# A minibinder against 4-hydroxy-tetrahydrodipicolinate reductase

The starting design is a 65-residue helical minibinder set against 4-hydroxy-tetrahydrodipicolinate reductase from Actinomycetes.

Target: MKVAVLGAKGRMGTEAVAAINAATDLTLSAALDIEDALDKLIQTGTEIIVDFTTPDSVMKNLEFAINNGIHVVVGTTGFDDKKIEHLKTLLIKQPKVGALIAPNFGLGAVLMMQFSQTAAKYFESAEIIEMHHANKIDAPSGTAVRTAEMITAARKESNKANMPDATISSLPGARGAKVGDVPVHSIRGHGYVAHQEVVFSDAGETLTIRHDSINRSGFMPGVLIGIRNVVKFPGLTIGLENYMGGIK

Starting design: RFYYFNDFDDDELQEEIRKALERARRRIRRRGGDDNDPEFQAILRALRDFFRNGSSFEELMRAFQ

Modelled complex:
């Protein structure tokens, strides 16, 4: 399969180029960035694009690709409901074209969230600890917020009782920030990269699901799953888990 | 509302936001303002909306203008 990378000079784009070149079933047809014309996608016979560009450019890139019958795997943020509906209208006109928007390409992170959703049905309590580098400007992390939301929804669907907590004396923040039903604790410091523990507990046991993201190359197995499967899923797919059979 | 959830992978976006914050802070200080300036407070609110509530990137970037 002939694959092009858009945003090829960025940190994720560089990793994607290396991963495609190392894969024996894939051929890098183009490595494009802001100065390059999208017409090169046609000239090279590109079948699939991987977009790691910017919120300002992603929709233009996807419109071009989809209108030319090219499948799209998207790792760029910046989508809202209007942009999603617009993509759906483009894809209706191109019924063989697949589009994946993956909020997370980390297989471990995706599995951690899916396993947490399942575990939430069976354990009395759940809490999240996340650790990130000191330059991260938001807390809790997006992954922790999403995990807590999924746990909360699963608990509601299972009619779970409130988590026990006998705390009556506490400094502000000692029990973390509550996202839905779930306390989330955020650690920051240089030395961390991106880490999360989801701790489930009940009388007599605990279950910890931990994911450590150490290097951007760790996202490449998920990117390759997106590339290898997008041709099989015409239309819009949101979330890499939808390409990972048996984990939902 | 859709976010990019790869916390490690969003560091280029966060670098751009930090740079924009630095530029805004310098602009405000040149006119005699500080972090209490209404423009800076509006930027901080837009950042909270973006990260917490999933407001669009375009809405965030308007706050830096």

The binder's opening loop lies along target P103 and N104. Its first helix brings acidic side chains to target R11, K136 and R216, then runs past target I137. The second helix also meets I137, and the third reaches target P55 and K83.

All structures and outcomes here come from computation, with nothing measured experimentally. Each step mutates the incumbent, the best design so far, and is judged against it.

## Step 1: R52->Y

R52->Y ranks higher and is kept. The arginine, on the second helix, has no stable partner. Tyrosine hydrogen-bonds to the backbone of target A139 and P140 and rests against both and V145, probably giving this helix an extra anchor.

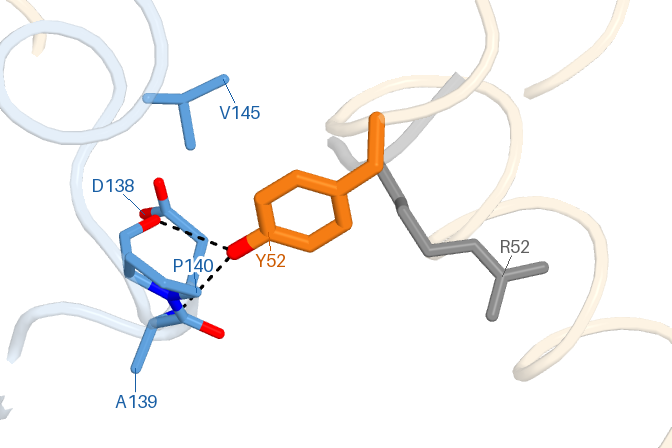
R52->Y, with the old side chain gray, the new one orange, and target A139, P140 and V145 blue. Dashes in these pictures mark polar contacts in a single prediction; the text goes by what most predictions agree on, which may be fewer bonds.

## Step 2: D9->Q

D9->Q is predicted to strengthen binding and joins the incumbent. On the first helix, aspartate only leans on target M12. Glutamine keeps that contact, adds target F219, and hydrogen-bonds to the backbone of target G75, A102 and F105. Its longer, neutral side chain can both donate and accept hydrogen bonds, which plausibly suits this backbone-lined site.

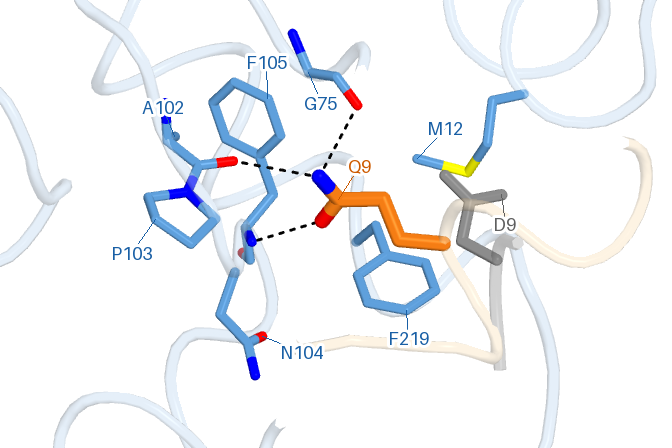
D9->Q among target M12, G75, A102, F105 and F219.

## Step 3: Y52->R

The reversal Y52->R comes out behind in the prediction, so tyrosine stays. Arginine gives up the hydrogen bonds to target A139 and P140 and the contact with V145, supporting the idea that the ring anchors here.

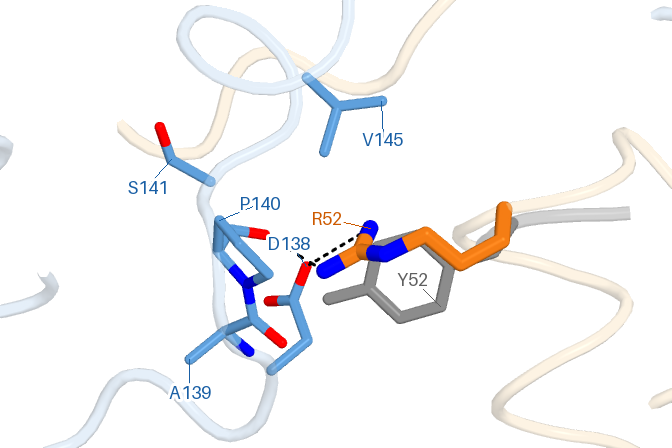
Y52->R beside target A139, P140 and V145.

## Step 4: D7->T, Q9->V and Y52->S

Together, D7->T, Q9->V and Y52->S rank far lower and are discarded. Threonine trades a salt bridge with target K136 for contact with N104 and F219. Valine still touches target M12 but cannot make glutamine's hydrogen bonds, and serine finds no lasting partner. The pose also shifts. Losing several anchors at once is the likely cause.

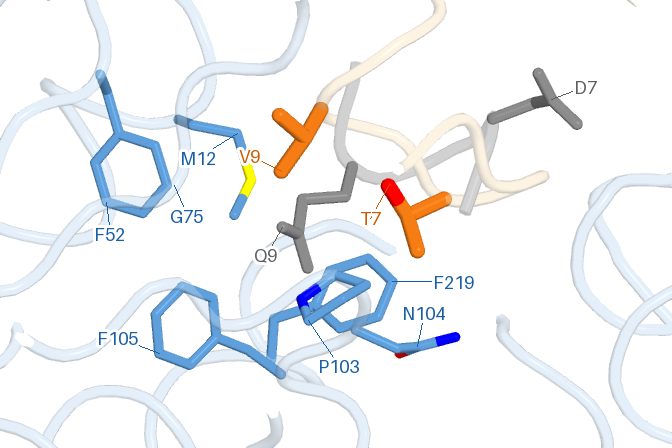
Q9->V and D7->T near target M12, G75, N104 and F219.

## Step 5: E15->D

E15->D is predicted to be harmless but is not adopted. Either acid forms a salt bridge from the first helix to target R11, so length seems unimportant here.

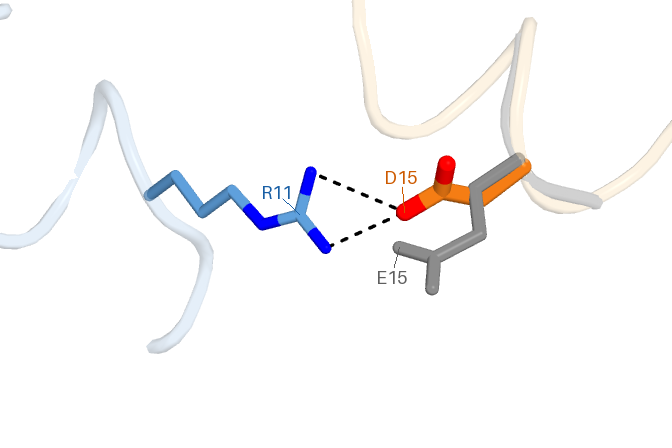
E15->D facing target R11.

## Step 6: Y4->T, F5->Y and Q9->F

Y4->T, F5->Y and Q9->F give a poorer predicted binder and are dropped. Position 4 loses a backbone hydrogen bond to target T77 and its contact with P103, while the new tyrosine settles against target P103 and R146. Phenylalanine at position 9 touches target F219 but lacks glutamine's hydrogen bonds, a plausible cause that this step cannot isolate.

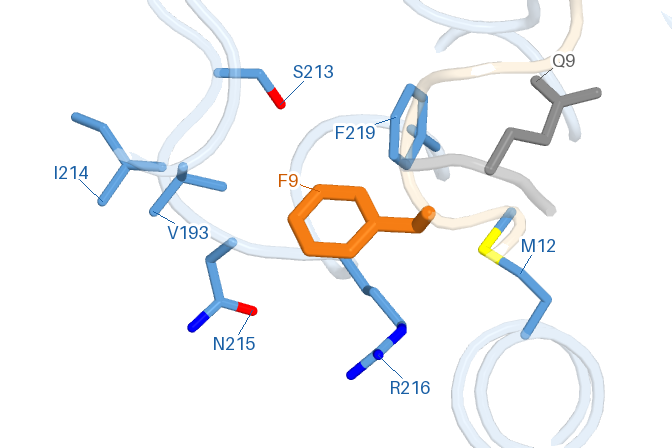
Q9->F near target M12, R216 and F219.

## Step 7: Y3->S

Y3->S leaves the ranking essentially unchanged, and the incumbent stands. In the opening loop, tyrosine only grazes target T77 and F79, and serine grazes F79, so there is apparently little to lose.

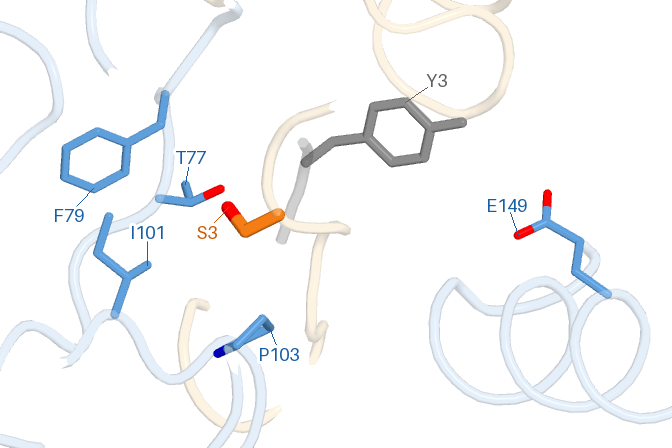
Y3->S beside target T77 and F79.

## Step 8: F2->N and N6->S

F2->N with N6->S comes out about level and is not kept. Position 2 loses hydrophobic contact with target I84 and I238. Position 6 exchanges target N104 and F219 for a hydrogen bond to the P103 backbone. Binder D7 gains hydrogen bonds to target T143, which may offset the losses.

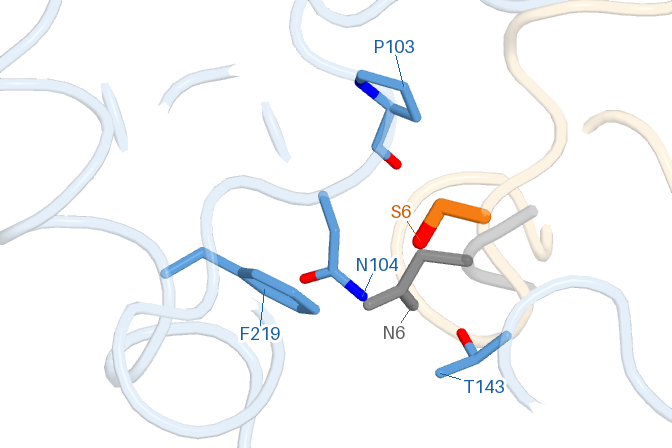
N6->S among target P103, N104, T143 and F219.

## Step 9: F8->S and R18->F

The pair F8->S and R18->F is predicted to weaken binding and is set aside. Binder F8 spreads over target V193, S213, N215, R216 and F219, whereas serine reaches only F219. Position 18 touches target I137 either way. The smaller footprint may matter, but so may the loss of arginine's charge.

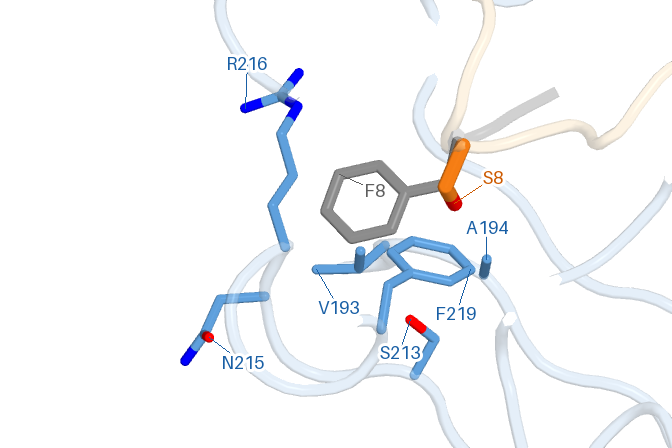
F8->S against target V193, S213, R216 and F219.

## Step 10: Q9->F, E12->D and L13->V

Q9->F, E12->D and L13->V come out far behind in the prediction, leaving the incumbent in place. Position 9 loses its hydrogen bonds and every lasting contact. Position 12 swaps its contacts with target G10 and R11 for a salt bridge to R11, and valine lacks leucine's contact with target P55. Steps 4 and 6 make the missing glutamine the leading suspect.

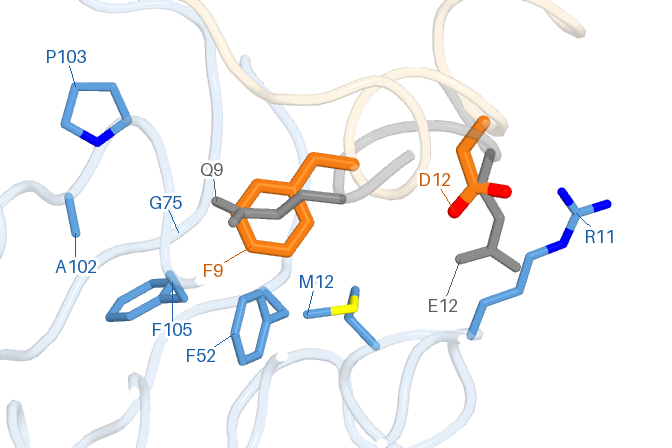
Q9->F and E12->D near target R11, M12, G75 and F105.

## Step 11: N6->S

Alone, N6->S ranks about the same and is not carried forward. Serine retains the hydrogen bond to target N104 and lets go of F219, a contact that appears dispensable at this position.

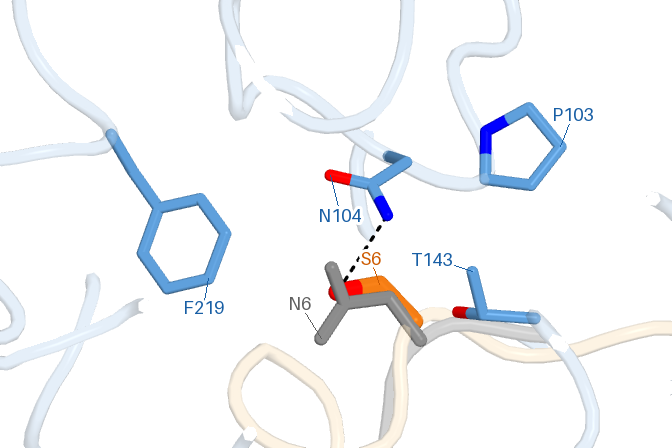
N6->S beside target N104 and F219.

## Step 12: F5->L

The prediction is indifferent to F5->L, so phenylalanine remains. The ring only brushes target P103, G142 and T143, while leucine sits against target T77. The loop seems to accommodate either hydrophobic side chain.

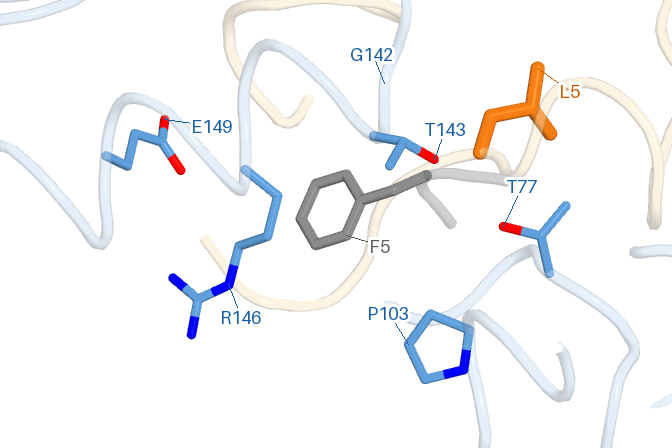
F5->L among target T77, P103, G142 and T143.

## Step 13: E12->D and F51->I

E12->D and F51->I roughly tie with the incumbent, which stays. Aspartate adds a salt bridge to target R11 but leaves G10. On the second helix, isoleucine keeps target D138 and loses I137. Binder D11 also loses its bridge to target R11, so gains and losses may cancel.

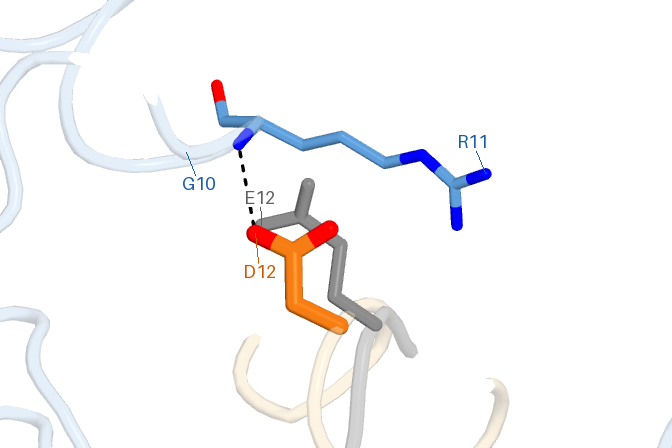
E12->D next to target G10 and R11.

## Step 14: N6->A and E12->D

N6->A with E12->D yields a better predicted binder, the new incumbent. Alanine still touches target N104, though without the hydrogen bond or the F219 contact. Aspartate preserves glutamate's contacts with target G10 and R11 and adds a salt bridge to R11. Binder D7 gains hydrogen bonds to target T143, perhaps because the loop resettles. Neither mutation can be credited separately.

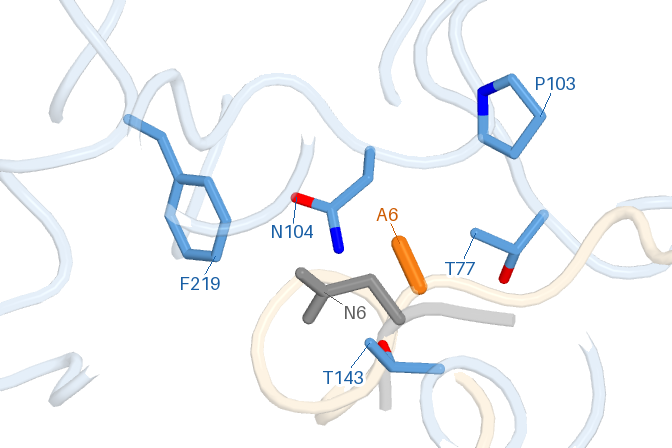
N6->A near target P103, N104, T143 and F219.

## Step 15: E15->D

On this incumbent, E15->D again makes no real difference to the ranking and is left out. The salt bridge to target R11 survives the shortening, as it does in step 5.

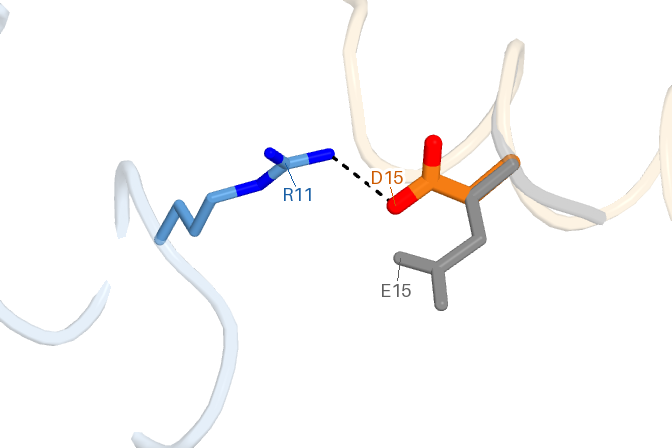
E15->D alongside target R11.

## Step 16: R18->E

R18->E is predicted to be harmful, so arginine stays. From the first helix, it hydrogen-bonds to the backbone of target N135 and lies along N135 and I137. Glutamate hardly reaches either, and its shorter side chain cannot donate a hydrogen bond, which probably contributes. Binder D7 also loses backbone hydrogen bonds with target G142 and T143.

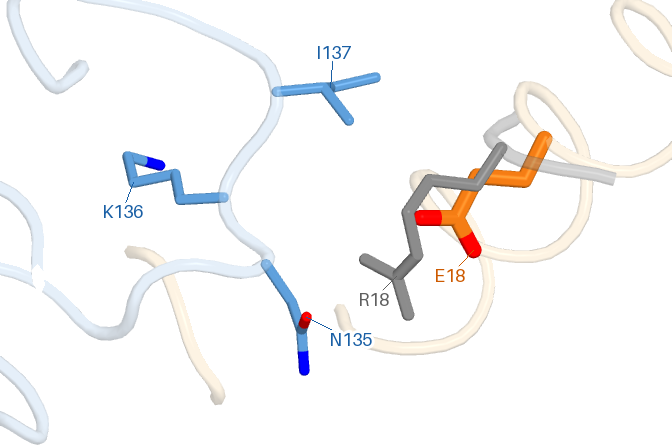
R18->E beside target N135, K136 and I137.

## Step 17: Y3->R

Y3->R is neutral in the prediction and is not retained. Arginine replaces glancing contacts at target P103 and R146 with a salt bridge to E149. The contacts do not explain why this brings no gain.

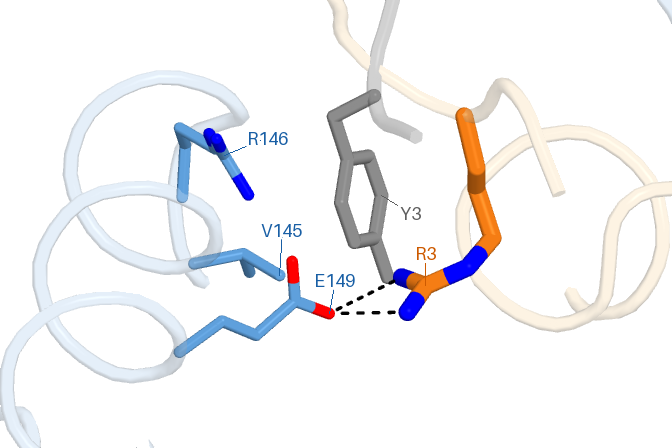
Y3->R near target V145, R146 and E149.

## Step 18: R1->G, F8->E and D10->M

R1->G, F8->E and D10->M come out ahead in the prediction and are all kept. Glycine gives up a salt bridge to target E149, which now hydrogen-bonds with binder Y4. Glutamate trades most of phenylalanine's broad footprint for a hydrogen bond to target S213, while still touching F219. Methionine rests against target T77, which aspartate only skims. Any of these changes could account for the gain, but position 8 evidently need not be aromatic.

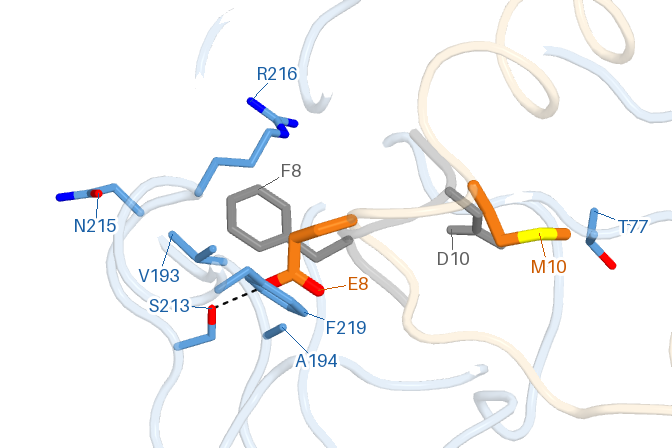
F8->E and D10->M among target T77, S213, R216 and F219.

## The final design

The best design comes from step 18 and carries R1->G, N6->A, F8->E, D9->Q, D10->M, E12->D and R52->Y. It ranks far higher than the start, and its interface is predicted with confidence.

Final design: GFYYFADEQMDDLQEEIRKALERARRRIRRRGGDDNDPEFQAILRALRDFFYNGSSFEELMRAFQ

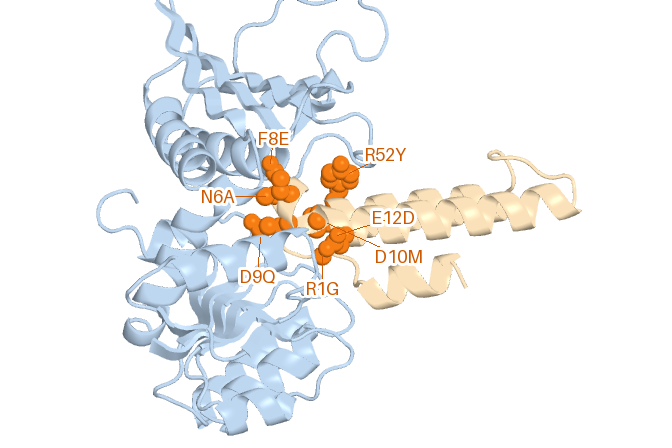
The final complex, with the target pale blue, the binder pale orange, and side chains that differ from the start as orange spheres.

## What the target wants

The predictions most clearly favor side chains that hydrogen-bond to the target's backbone. Single mutations support glutamine at binder position 9, reaching target G75, A102 and F105; tyrosine at 52, bonding to target A139 and P140 while covering V145; and arginine at 18, beside target N135 and I137.

The favored designs also keep an acidic face on the first helix toward target R11 and R216, with either acid tolerated at binder position 15. Alanine at 6, glutamate at 8, methionine at 10 and aspartate at 12 belong to the best design but are supported only in combination. Binder L13 and F57 supply hydrophobic contact with target P55, as binder I17 and F51 do with target I137, though none is tested alone. Binder loop positions 3, 5 and 6 tolerate the single substitutions tried.

The predictions argue against arginine at binder position 52 and glutamate at 18. Every combination that replaces binder Q9 with a hydrophobic residue also ranks lower, so they favor keeping its amide.